# Editing a minibinder against an ABM domain-containing protein

Target sequence, from an Actinomycetes ABM domain-containing protein (possibly one domain of it): MIARIWSAIATEKGAEAYRSHFEGSVVPSLRSVPGHRGAYLMERDSEGSVEIEVVTLWESMAAIRAFAGSDVDTAVVEPAARAALTGFDDTVTHFTVAVDTVQ

Starting minibinder, 85 residues: GELVAVVPFEGFIIPVYQTITGNFVEFNLEVLAPNGNVLLTATYQIQVERPTRRATRRVFRRALRFVIRGIRRNRRRLRRRARRQ

Computed backbone of the complex, before any changes:
Amino acid sequence: MIARIWSAIATEKGAEAYRSHFEGSVVPSLRSVPGHRGAYLMERDSEGSVEIEVVTLWESMAAIRAFAGSDVDTAVVEPAARAALTGFDDTVTHFTVAVDTVQ
Amino acid sequence: GELVAVVPFEGFIIPVYQTITGNFVEFNLEVLAPNGNVLLTATYQIQVERPTRRATRRVFRRALRFVIRGIRRNRRRLRRRARRQ
Repeated sequence: MIARIWSAIATEKGAEAYRSHFEGSVVPSLRSVPGHRGAYLMERDSEGSVEIEVVTLWESMAAIRAFAGSDVDTAVVEPAARAALTGFDDTVTHFTVAVDTVQ
Repeated sequence: GELVAVVPFEGFIIPVYQTITGNFVEFNLEVLAPNGNVLLTATYQIQVERPTRRATRRVFRRALRFVIRGIRRNRRRLRRRARRQ
């Protein structure tokens, strides 16, 4: 299993908009993607801003390549996400999940 | 966007590009290895009341802070990639 990790930052209002976009568009879209296993949208208050980390879980790098294209390290950032966010990484990080205890 | 700064940080080089469209101030930042290879990129954007030099400078500092946090989160990976290239 591979974890694909992406970082962003928003205002409180932007984070609310991003969460709505994530729940309403991103989650349903990912359910239909072969090899997608789940996701976490994590938030933390940071000096009047909201730090955002998104973890998506995948069976393999091949599944990620099919989803994200041949440049696998490039983030897929939709227009609604760009509109909601103050800052975001255009690149992502991948980790092999060595231990998984989530039921 | 227009190159407005080149910031050295912890052995990396951070060119910063600025685009102003109406009241939107956008920065595109790259993190380069010493050999010039691009290791990561980021976008920082915000709507301001007026895109004055003072307001734009404030946004620039916030953009740079965001990228520096990203460098620190990924420091080992970025240093490893910089050595291979």

The site centres on target residues Thr86 to Thr91, a strand and adjoining loop that include Phe88 and the acidic pair Asp89 and Asp90. The binder's fourth strand pairs with this stretch, backbone to backbone. Its first helix lies against target Ala8 and Ile9 and extends arginines toward target Glu51 and Glu53.

All structures and outcomes here are computed rather than measured, with each effect obtained by comparing predicted interfaces. Each design is made from, and compared with, the running best.

## The strand and helix around target Asp89

The first design, p.Leu40Lys, is predicted to bind far better than the start. On the binder's fourth strand, Leu40 only grazes target Thr91, whereas lysine forms a salt bridge with target Asp89. Binder Arg73 gives up its own bridge to that aspartate, so the new pairing appears to be the more valuable arrangement. Lys40 is carried forward.

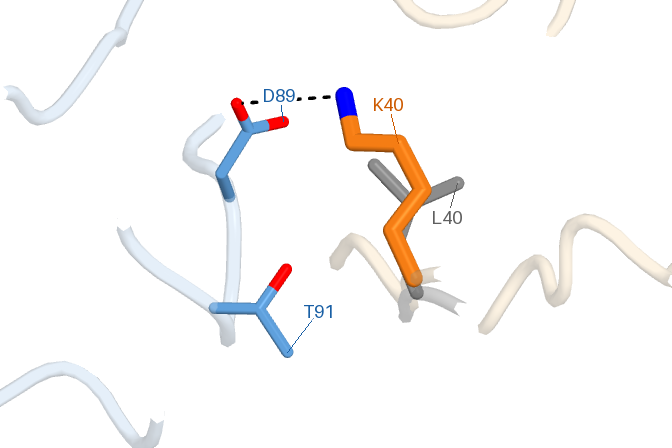
The p.Leu40Lys edit beside target Asp89 and Thr91, with the old side chain gray, the new one orange and target residues blue. Each close-up shows one of several predicted models, with close polar atoms joined by dashes; the text goes by what most predictions agree on, which may be fewer bonds.

With p.Phe66Tyr, predicted binding is stronger. This binder helix residue keeps its ring against target Ala8, Ile9, Gly87 and Phe88, while the added hydroxyl hydrogen-bonds to the backbones of target Ser7 and Asp89 and to the Asp89 side chain. Adding polar contacts without sacrificing packing probably explains the gain, although hydrogen bonds also shift elsewhere. Tyr66 joins the running best.

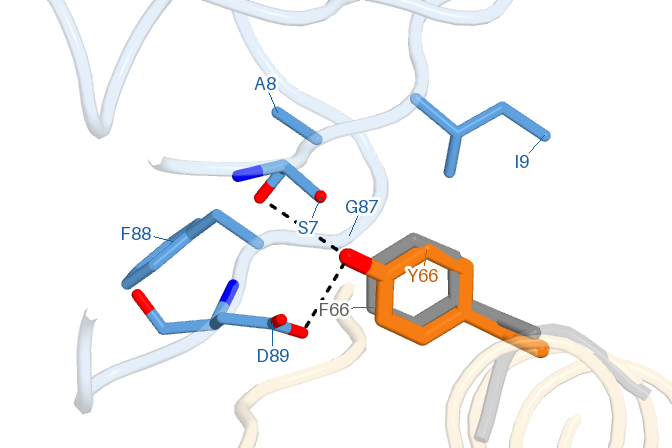
The p.Phe66Tyr edit among target Ser7, Ala8, Ile9, Gly87, Phe88 and Asp89.

## Along the paired strands

The p.Tyr44Ser design comes out far behind in the prediction. Binder Tyr44 rests against target Thr86 and Gly87, and serine trades that packing for a hydrogen bond to the Thr86 backbone. Binder residues 41, 43 and 45 also lose hydrogen bonds, though 41 gains another. Glycine leaves a strand's surface open, and serine is probably too small to cover it as a ring can. Tyr44 stays.

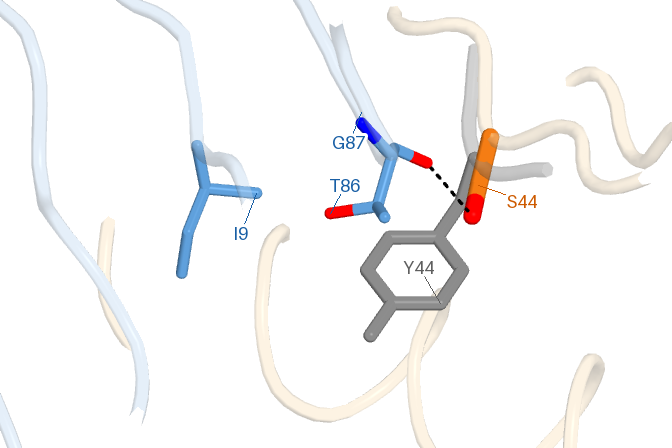
The p.Tyr44Ser edit near target Ile9, Thr86 and Gly87.

The edit p.Thr41Lys is expected to enhance affinity. Binder Thr41 already pairs with the backbone of target Asp90, and lysine extends that pairing to target Thr91 while lying against it. The longer pairing may outweigh the accompanying losses: hydrogen bonds from binder Ala42 and Tyr66, and a salt bridge between binder Arg65 and target Glu47. The running best now carries Lys40, Lys41 and Tyr66.

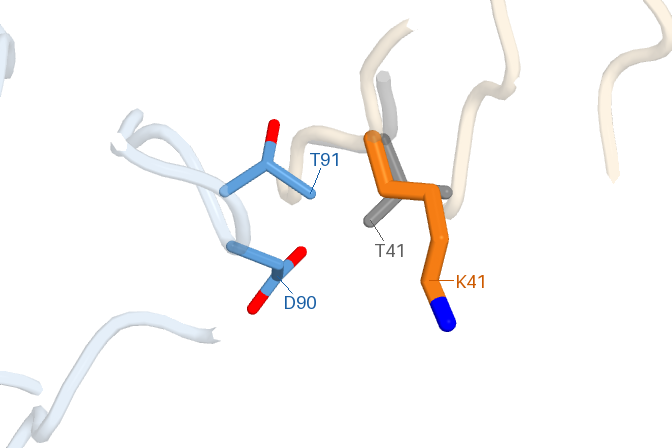
The p.Thr41Lys edit beside target Asp90 and Thr91.

Predicted binding is much weaker with p.Ala42His. Binder Ala42 makes only glancing contact with target Phe88, Asp89 and Asp90, while histidine hydrogen-bonds to Asp89. The contacts do not explain the drop, though a bulky ring may be hard to accommodate here. Alanine is kept.

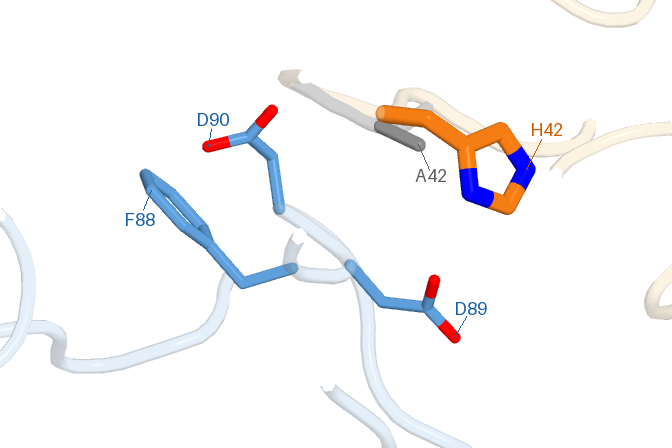
The p.Ala42His edit with target Phe88, Asp89 and Asp90.

The p.Thr43Arg design is predicted to bind far worse. Binder Thr43 sits against target Phe88 and hydrogen-bonds to target Asp90 through both backbone and side chain. Arginine keeps the Phe88 contacts but replaces those bonds with packing and a salt bridge, and brings its charge close to target Arg82. The lost bonds and charge repulsion plausibly cost more than the bridge returns, and the edit is dropped.

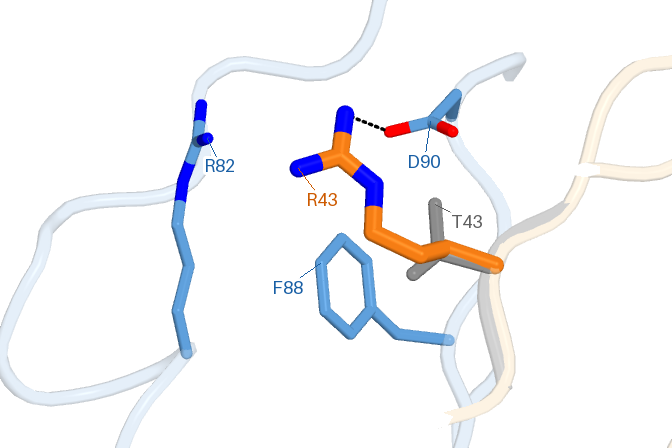
The p.Thr43Arg edit among target Arg82, Phe88 and Asp90.

For p.Lys41Gly, predicted binding is reduced. Glycine still pairs with target Asp90 but loses both the backbone pairing and the packing with target Thr91. Binder Ala42 regains a hydrogen bond to Asp90, apparently too little to compensate. Lys41 remains.

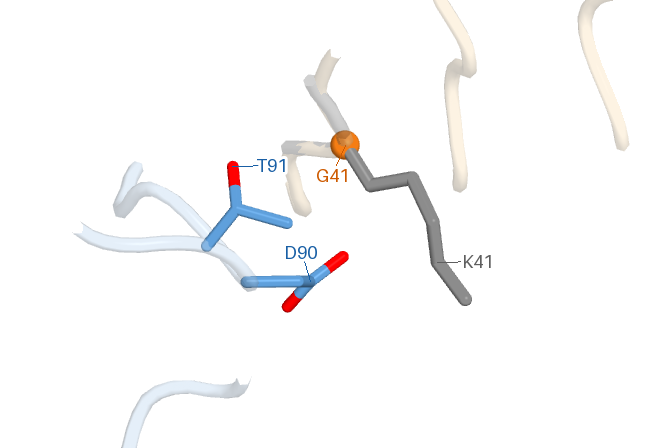
The p.Lys41Gly edit next to target Asp90 and Thr91.

The edit p.Tyr44Trp is expected to reduce affinity sharply. Tryptophan retains the packing against target Thr86 and Gly87 and also reaches target Ile9, but binder Tyr66 loses its contact with Gly87. The larger ring may disturb its neighbour. Together with the serine design, this suggests a space suited to the size of tyrosine, which is retained.

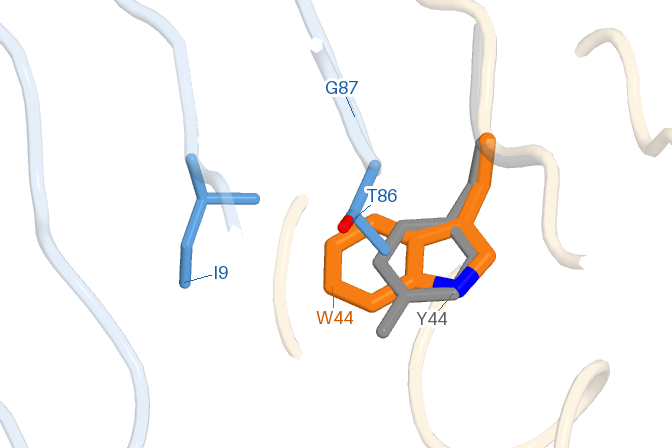
The p.Tyr44Trp edit near target Ile9, Thr86 and Gly87.

With p.Lys40Gly, the design comes out behind in the prediction. The salt bridge to target Asp89 disappears, leaving only a light touch on target Thr91, much as with leucine. This supports the charge pair as the useful feature of binder Lys40, which stays.

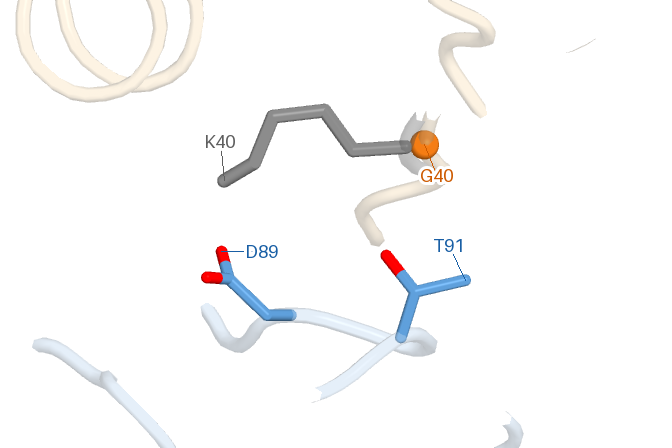
The p.Lys40Gly edit beside target Asp89 and Thr91.

Predicted binding is essentially unchanged by p.Gln45Val. The side chain of binder Gln45 hydrogen-bonds to the backbones of target Arg82 and Leu85 and leans on target Thr86. Valine keeps only the backbone pairing with Thr86, while binder Ile46 picks up packing there. Either the glutamine contacts add little or the new packing offsets their loss. The running best keeps Gln45.

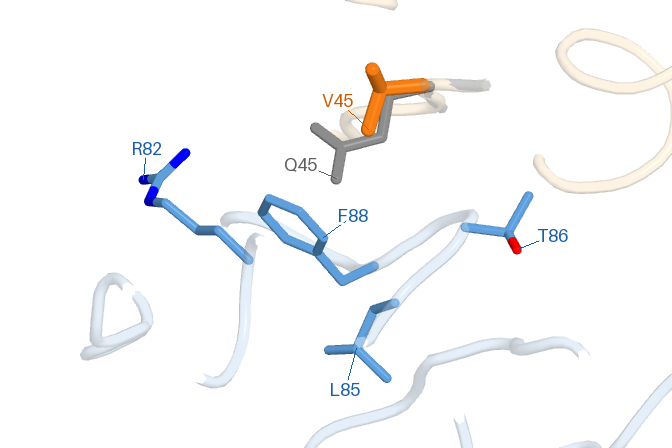
The p.Gln45Val edit with target Arg82, Leu85, Thr86 and Phe88.

The p.Thr43Tyr design is predicted to bind worse. Tyrosine preserves the pairing and packing with target Phe88 but lacks threonine's hydrogen bonds to target Asp90. That loss is the likely cause, despite new contact between binder Ile46 and target Thr86. The edit is set aside.

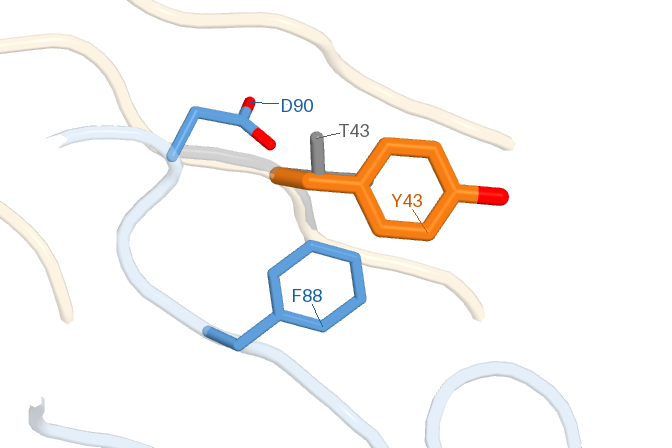
The p.Thr43Tyr edit next to target Phe88 and Asp90.

Predicted binding is weaker with p.Lys41Glu. Glutamate still lies against target Thr91 but no longer pairs with its backbone, so packing alone seems insufficient. A negative charge may also be unwelcome beside the target's aspartates. Binder Arg65 and Tyr66 recover their earlier polar contacts, but the running best keeps lysine.

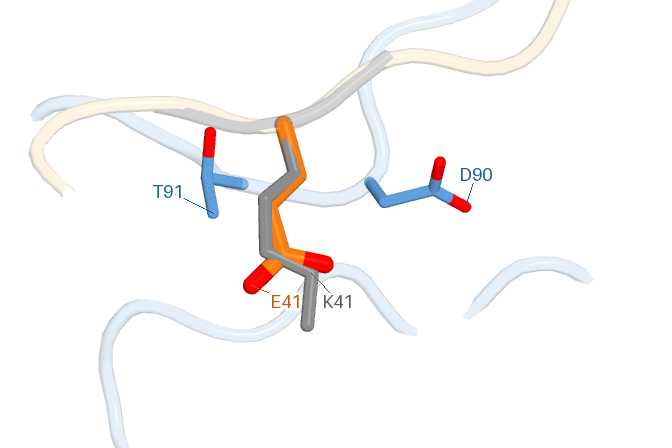
The p.Lys41Glu edit beside target Asp90 and Thr91.

The edit p.Lys41His puts the design far behind in the prediction and is not kept. Histidine packs against and hydrogen-bonds to target Asp90, giving up the packing and backbone pairing with target Thr91. Threonine, glycine and glutamate lack that pairing too, which suggests a shared weakness, but the contacts leave the size of this drop unexplained.

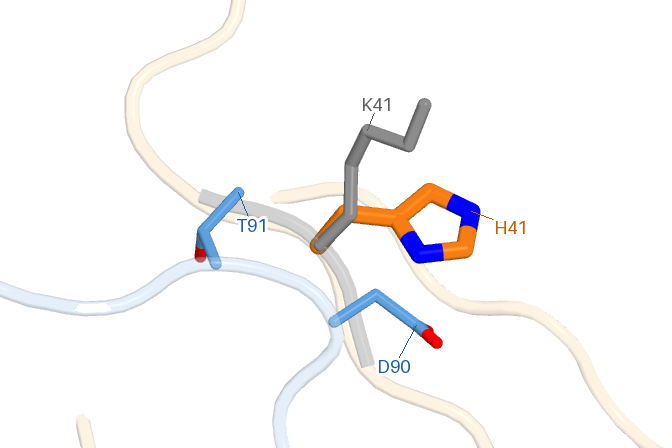
The p.Lys41His edit with target Asp90 and Thr91.

With p.Thr43Trp, predicted binding is reduced. The large ring spreads over target Arg82, Gly87 and Phe88, but the hydrogen bonds to target Asp90 vanish. Binder Gln45 also loses its bonds to the backbones of target Arg82 and Leu85, and packing shifts along the strand. Broader contact seems a poor substitute for these polar interactions, and Thr43 stays.

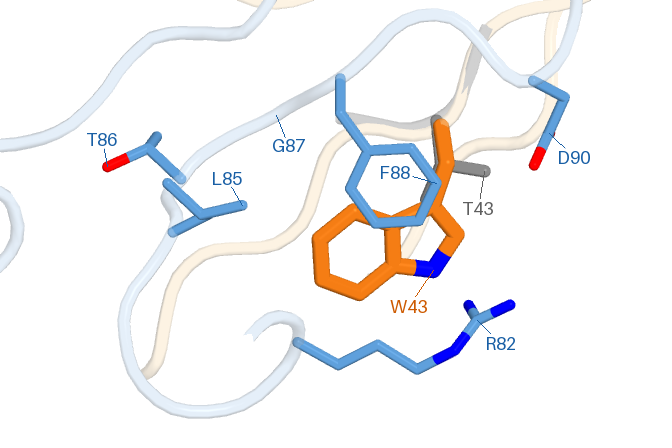
The p.Thr43Trp edit among target Arg82, Leu85, Thr86, Gly87, Phe88 and Asp90.

The edit p.Thr43Ile is expected to reduce affinity. Isoleucine is beta-branched like threonine, a shape that suits strands, and it nestles against target Phe88 and Asp90. It has no hydroxyl, however, and the hydrogen bonds to Asp90 are lost. With no contact changes elsewhere, this is the clearest sign that those bonds matter. Threonine is retained.

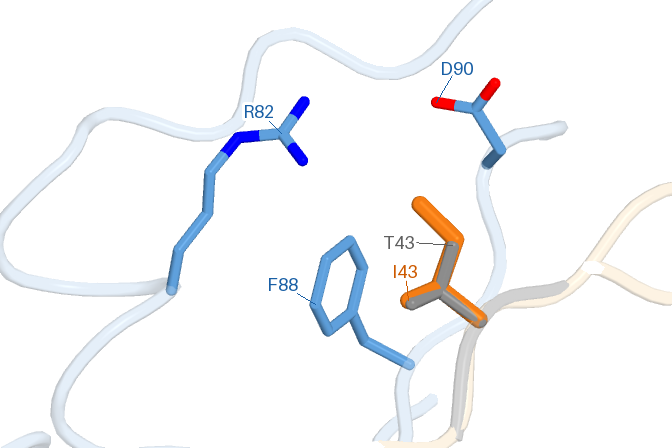
The p.Thr43Ile edit near target Arg82, Phe88 and Asp90.

## Charged contacts at target Glu51 and Asp89

The p.Arg69Ser design comes out about level in the prediction. On the binder helix, Arg69 forms a salt bridge with target Glu51, whereas serine makes no lasting contact. The bridge from binder Arg73 to target Glu53 goes as well. These pairs appear to contribute little, perhaps because water competes for the charges. The running best is unchanged.

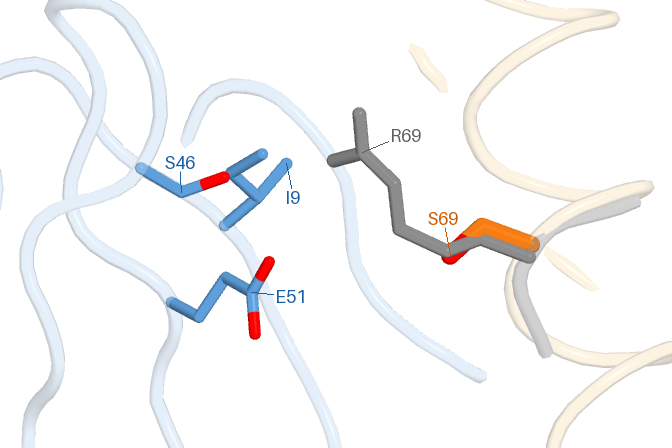
The p.Arg69Ser edit with target Ile9, Ser46 and Glu51.

With p.Lys40Gln, the design is predicted to bind worse. Glutamine is long and polar but neutral, so it cannot form the salt bridge to target Asp89, and it only brushes target Thr91. As with leucine and glycine, the missing positive charge is the likely reason. Lys40 stays.

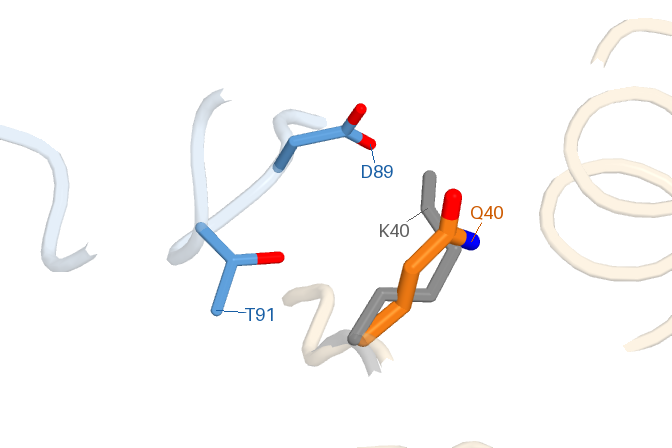
The p.Lys40Gln edit beside target Asp89 and Thr91.

## The whole interface

The best design of the series carries p.Leu40Lys + p.Thr41Lys + p.Phe66Tyr and is predicted to bind far better than the start, with a confidently modelled interface.

Its sequence: GELVAVVPFEGFIIPVYQTITGNFVEFNLEVLAPNGNVLKKATYQIQVERPTRRATRRVFRRALRYVIRGIRRNRRRLRRRARRQ

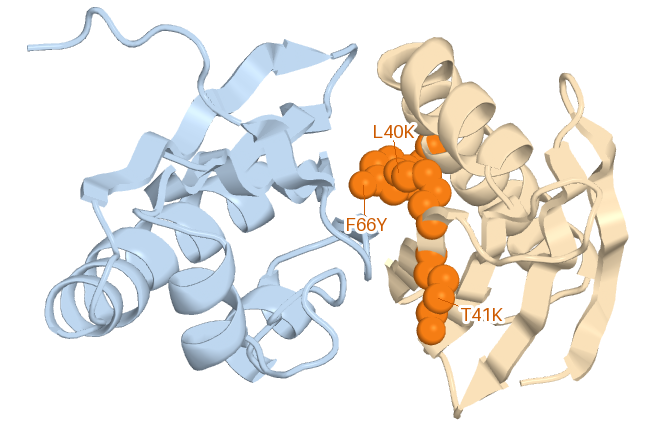
The final complex, with the target pale blue, the binder pale orange and the side chains that differ from the start as orange spheres.

The predictions favor a binder strand paired along target Thr86 to Thr91. On that strand they prefer lysine at 40 to bridge to target Asp89, lysine at 41 where the pairing extends to target Thr91, and small, hydroxyl-bearing threonine at 43 to hydrogen-bond with target Asp90. They also favor tyrosine at binder position 44, covering target Thr86 and Gly87, and at helix position 66, where it combines ring packing with hydrogen bonds. Binder positions 45 and 69 look more forgiving, though each was tested with only one substitution.

In the binder, the predictions argue against neutral residues at 40, glycine, glutamate or especially histidine at 41, and histidine in place of the small alanine at 42. They also disfavor larger residues at 43, above all arginine near target Arg82, and either shrinking Tyr44 to serine or enlarging it to tryptophan. Against this target, an added contact tends to be favored when it leaves the strand's key hydrogen bonds and the tyrosine packing intact.